The target is a YdhG-like domain-containing protein from Bacteroidota: MKKPADTNIYIASFPDDIRIMLEELRHTIIQAAPHATEIISYGMPAYKQHGVLVYFAAQSKHIGFYPGAKAIEVFANELTPYDTSKGTIRFCIDAPLPLELVTRITQFRVKDDQALFELKKAKKSKK

The starting binder is a nanobody, numbered sequentially along its chain: EVQLVESGGGLVQAGGSLRLSCVASGIYNDLLFMAWYRQPPGNERDWVATIIDELLLYADSVKGRFTVSRDNAKNTLYLQMNSLEPEDTATYYCWDAWERIWGQGTLVTVSS

The site spans strands and loops. Several binder residues surround target Y42, CDR2 reaches target Q59, H62 and R90, and CDR1 and CDR3 meet the target loop around K86. All structures and binding outcomes here are computational estimates, and none has been measured.

## Mutant 1: E99D

Binder E99, in CDR3, forms a salt bridge with target K86. The E99D variant is predicted to gain affinity and is carried forward. The shorter aspartate keeps the bridge, and binder N29 now also touches that lysine, though these contacts do not clearly explain the gain.

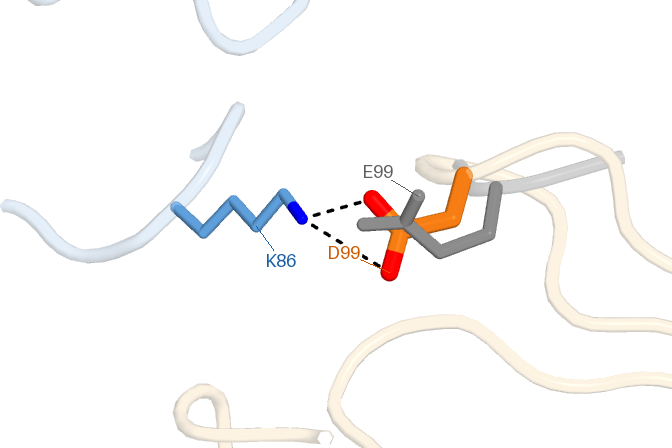
E99D beside target K86, with the old side chain gray, the new one orange and the target blue. Each close-up shows one of several predicted models, with close polar atoms joined by dashes; only those that persist from model to model count as bonds in the text.

## Mutant 2: N29Y+F33I+L57T+W98D

Binder N29 touches target K86, F33 touches target Y42, M44 and Y55, L57 meets target M1 and G43, and W98 covers target Y66, G68, K86 and G87. The prediction classes this mutant as strongly affinity-reducing. The binder shifts, and its T57 and D98 make no lasting contact. Losing two aromatic side chains probably hurts, but no swap is isolated.

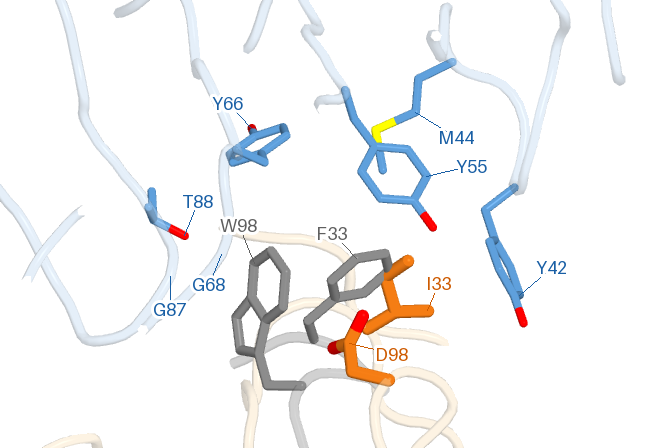
F33I+W98D with target Y42, M44, Y55 and Y66.

## Mutant 3: L32E

Binder L32, in CDR1, only grazes target S85 and K86. Against the best design so far, L32E wins on predicted affinity and is kept. Glutamate hydrogen-bonds to target S85 and T88 and the backbone of K86 and G87. A carboxylate likely suits this polar loop better than leucine's hydrocarbon.

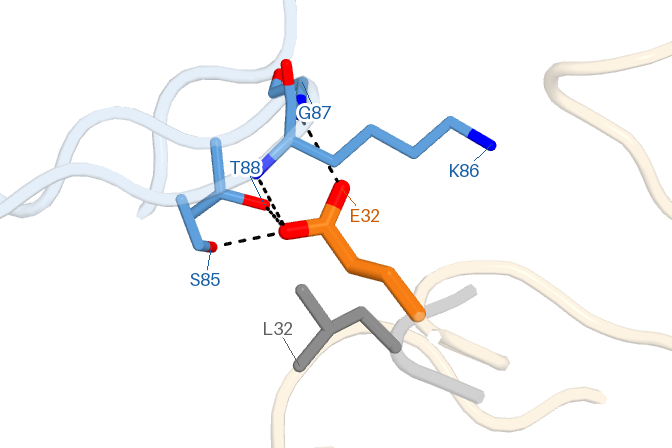
L32E with target S85, K86, G87 and T88.

## Mutant 4: I52P

Binder I52, in CDR2, rests against target M44 and Y66. The I52P variant is expected to lose much affinity. Proline reaches only the methionine, so it probably fills this hydrophobic patch less well, and it may also constrain the backbone.

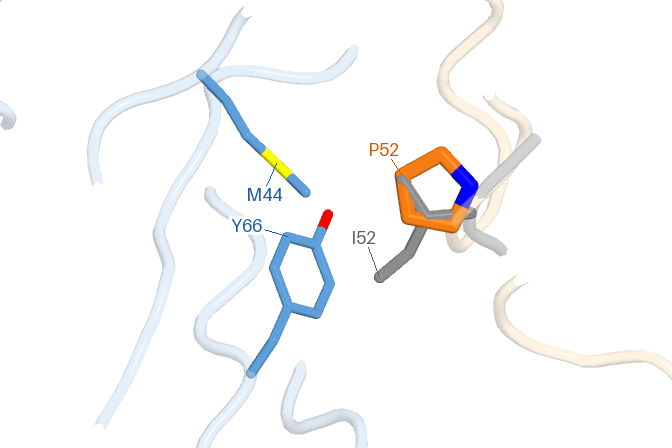
I52P with target M44 and Y66.

## Mutant 5: A97M

Binder A97, in CDR3, brushes target Y42. This mutant's computed classification is strongly affinity-reducing. Methionine lies against the tyrosine and adds a backbone hydrogen bond, but the binder moves and its F33 and A35 lose that ring. The long side chain may crowd the pocket.

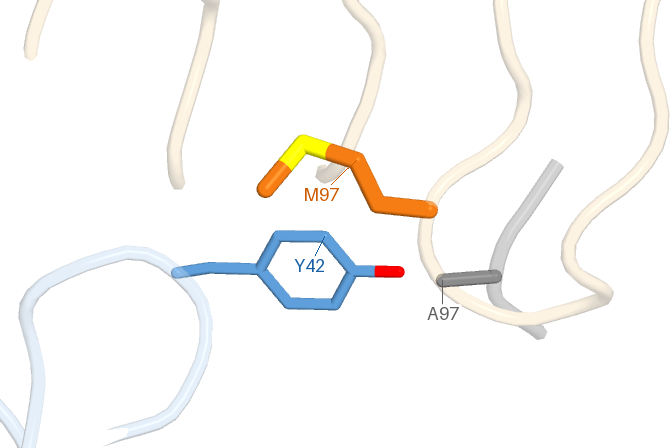
A97M with target Y42.

## Mutant 6: E32T

Binder E32 hydrogen-bonds along target S85 to T88. Against the best design so far, E32T loses heavily on predicted affinity. Threonine only skims target S85, T88 and R90, and seems too short to sustain the network.

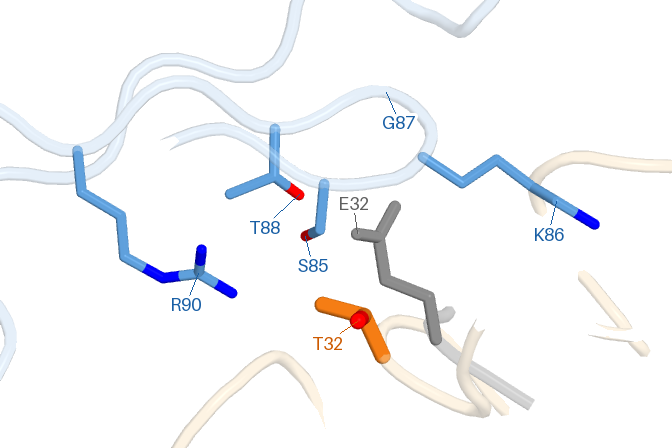
E32T with target S85 to T88 and R90.

## Mutant 7: T50W

Binder T50, in CDR2, sits against target Y42. The T50W variant is predicted to lose affinity. Tryptophan also reaches target K3 and G43, but binder F33 loses target Y42 and binder E32 loses target K86. The added bulk apparently disturbs more useful contacts than it makes.

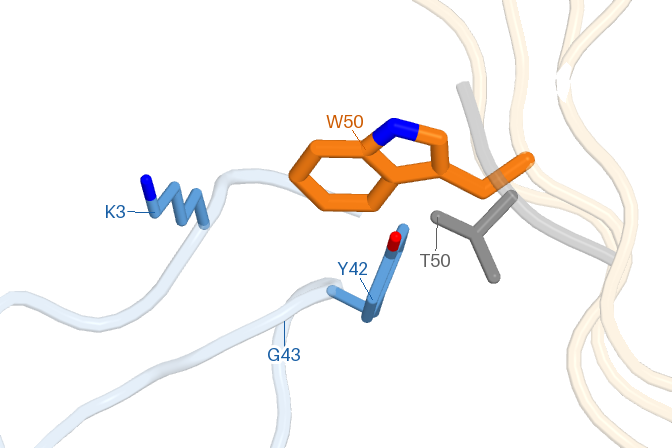
T50W with target K3, Y42 and G43.

## Mutant 8: D30L+L57T+Y58F+W95K

Binder D30 grazes target K86, and Y58 grazes target M1 and K3. Binder L57 lies against target M1, G43 and M44, while W95 touches and hydrogen-bonds to target Y42. The mutant is modelled as strongly affinity-reducing. In a shifted pose, binder L30 meets target G68, A69 and K86, but binder T57 and F58 disengage and K95 scarcely reaches target Y42. Losing the tryptophan is one plausible cause among several.

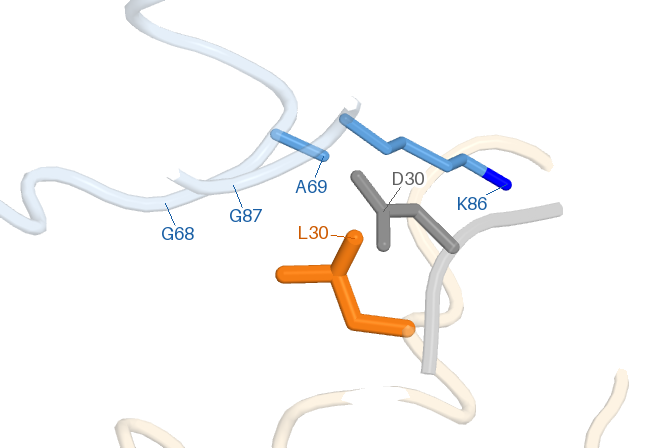
D30L with target G68, A69 and K86, the old binder overlaid on the new pose.

## Mutant 9: E32N

Binder E32 engages both side chains and backbone across target S85 to T88. Compared with the best design so far, E32N loses on predicted affinity. Asparagine retains only the hydrogen bond to target T88, suggesting that polarity cannot replace glutamate's reach and charge.

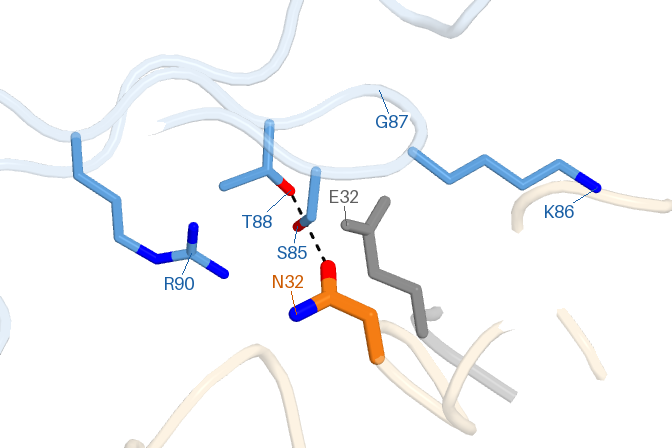
E32N with target S85 to T88 and R90.

## Mutant 10: L55T

Binder L55, in CDR2, leans on target Q59. The L55T variant is expected to lose affinity. Threonine hydrogen-bonds to that glutamine, but binder E32 trades its bonds to the target's K86 and G87 backbone for a salt bridge with target R90, possibly a poor exchange.

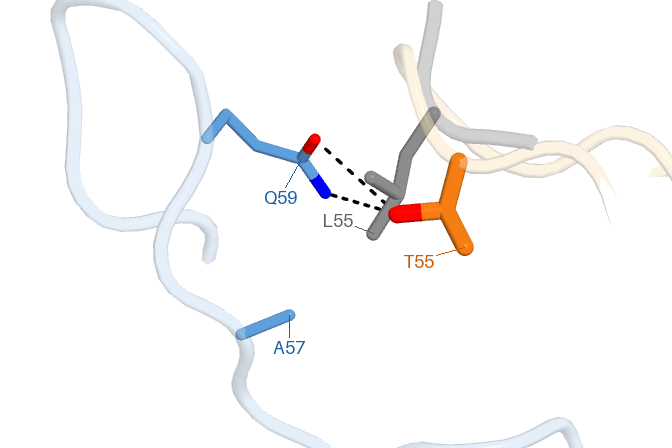
L55T with target A57 and Q59.

## Mutant 11: L57N

Binder L57, in CDR2, contacts target M1, G43 and M44. The prediction classes L57N as affinity-enhancing, and it joins E99D and L32E. Asparagine sits against target Y42 and G43 and hydrogen-bonds to the tyrosine's backbone, while binder Y37 also gains a hydrogen bond to that residue. An amide probably suits the exposed backbone here.

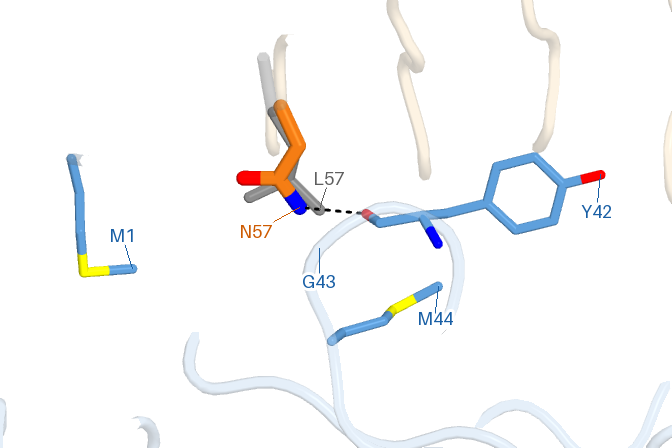
L57N with target M1, Y42, G43 and M44.

## Mutant 12: I52P

With N57 in place, binder I52 touches target M44 and Y66, and its backbone hydrogen-bonds to target Q59. Against the best design so far, I52P loses by a wide margin on predicted affinity. No reliable binding arrangement emerges, so contacts cannot explain the result, though it agrees with the earlier proline mutant.

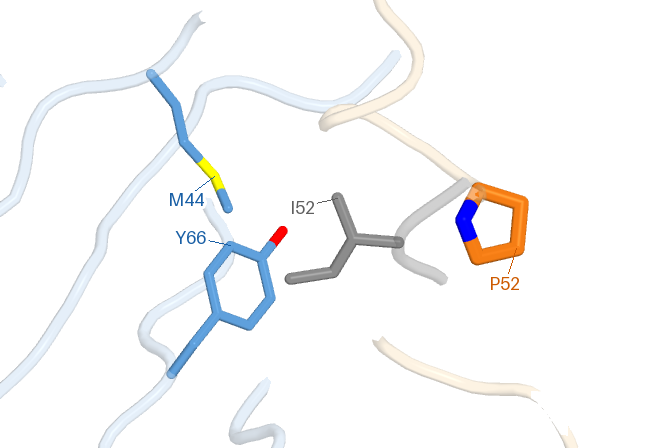
I52P overlaid on the earlier design's pose, with target M44 and Y66.

## Mutant 13: E32D+E54D+L55D+N57S

Binder E32 holds target S85 to T88, E54 grazes target Q59, L55 bonds to that glutamine through its backbone, and N57 bonds to target Y42. This variant is predicted to lose much affinity. The binder shifts: its D32 forms a salt bridge with target K86, and its D55 forms one with target R90 while hydrogen-bonding to target H62 and Y66. Binder D54 and S57 make only glancing contact. The new pairings seem not to repay the lost hydrogen bonds, though no single swap can be blamed.

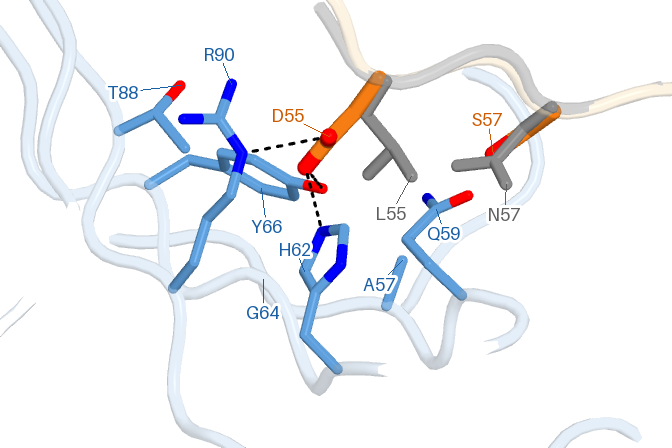
L55D+N57S with target Q59, H62, Y66 and R90, the old binder overlaid on the new pose.

## Mutant 14: L55R

The backbone of binder L55 hydrogen-bonds to target Q59. This mutant's computed classification is strongly affinity-reducing. Arginine lies against the glutamine, but the backbone bonds to it from binder positions 52 and 55 disappear. The long, charged side chain may unsettle CDR2.

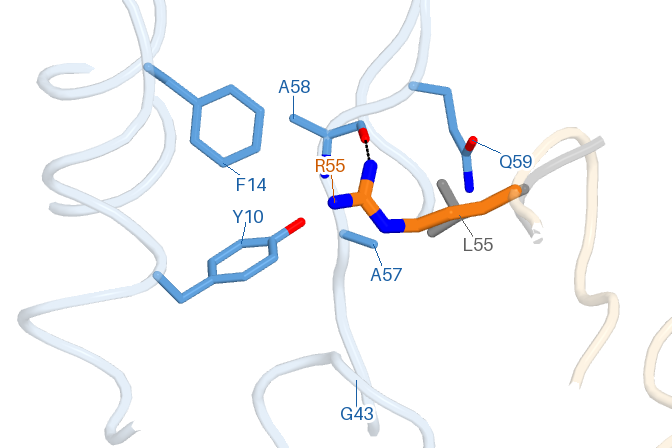
L55R with target A57, A58 and Q59.

## Mutant 15: Y28T+N29S+D30S+A97V

In CDR1, binder Y28 grazes target K86 and D30 grazes target S85, while binder N29 and, in CDR3, A97 have no stable contact. Against the best design so far, this variant wins on predicted affinity, and all four swaps are kept. The three CDR1 residues remain peripheral, and binder V97 settles against target Y42. Compact valine may fit where methionine did not, but its contribution is not isolated.

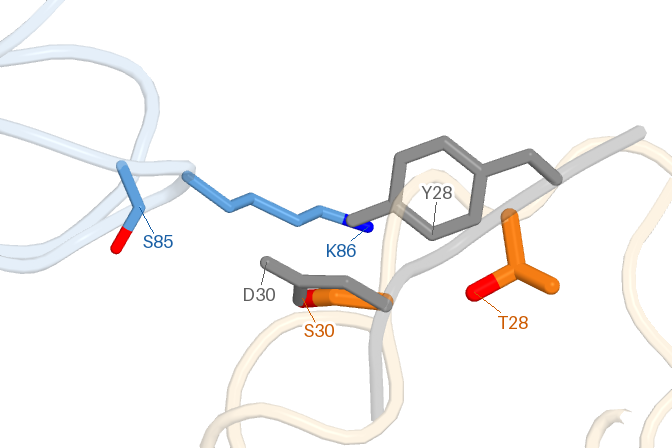
Y28T+D30S with target S85 and K86.

## Mutant 16: I52Y

Binder I52 still touches target M44 and Y66 and bonds through its backbone to target Q59. The I52Y variant is expected to suffer a large affinity loss. Tyrosine keeps the hydrophobic contacts and hydrogen-bonds to target T88, but the backbone bond is gone. Taken with proline, this suggests a spot sensitive to shape.

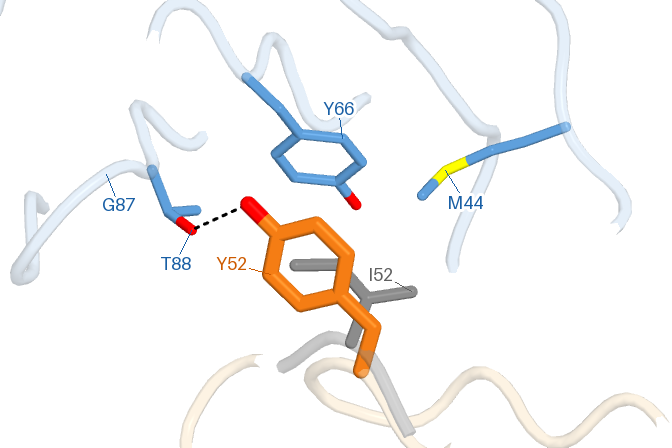
I52Y with target M44, Y66 and T88.

## Mutant 17: F33Y

Binder F33, in CDR1, nestles among target Y42, M44 and Y55. The mutant is modelled as strongly affinity-reducing. Tyrosine instead meets target Y66 and G87, hydrogen-bonding to target T88 and the G87 backbone. The hydroxyl's need for a polar partner may draw the ring from its hydrophobic seat.

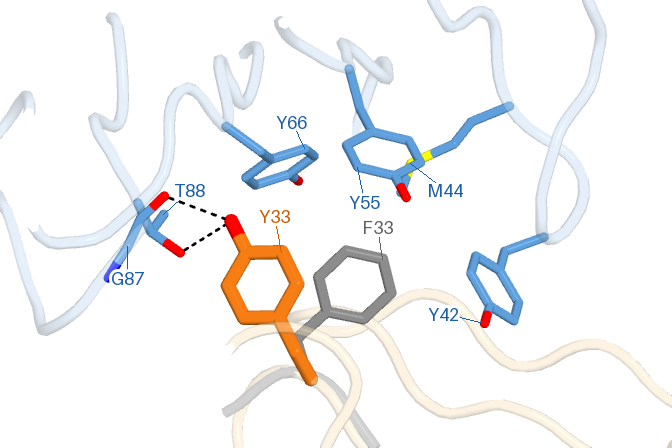
F33Y with target Y42, M44, Y55, Y66, G87 and T88.

The best design overall carries Y28T+N29S+D30S+L32E+L57N+A97V+E99D, with a confidently modelled interface and far better predicted affinity than the start: EVQLVESGGGLVQAGGSLRLSCVASGITSSLEFMAWYRQPPGNERDWVATIIDELLNYADSVKGRFTVSRDNAKNTLYLQMNSLEPEDTATYYCWDVWDRIWGQGTLVTVSS

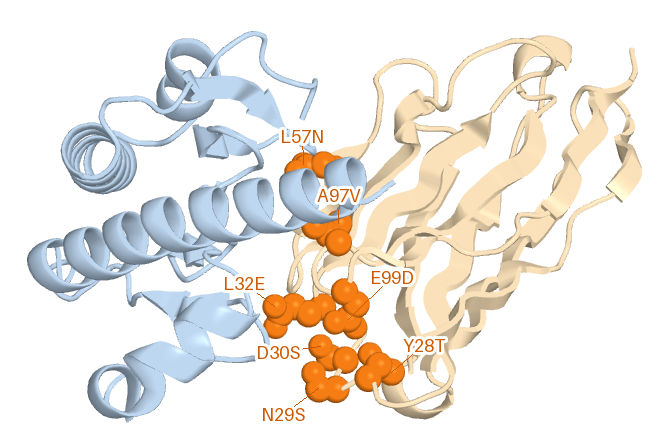
The final complex, with the target pale blue, the binder pale orange and changed side chains as orange spheres.

The predictions favor a binder that surrounds target Y42 with F33, A35, Y37, W47, T50, W95 and V97, and covers target Y66 with I52 and W98. Around this largely hydrophobic core, they favor polar side chains of the appropriate reach: glutamate at 32 for target S85 to T88, asparagine at 57 for the target Y42 backbone, and aspartate at 99 for target K86. Binder D53, never varied, pairs with target H62 and R90, and leucine is preferred at 55, beside target Q59.

They disfavor shorter side chains at binder position 32, a hydroxyl on F33, bulky residues at 50 or 97, proline or tyrosine at 52, and threonine or arginine at 55. In these models, a new contact often fails to pay when it displaces the established ones.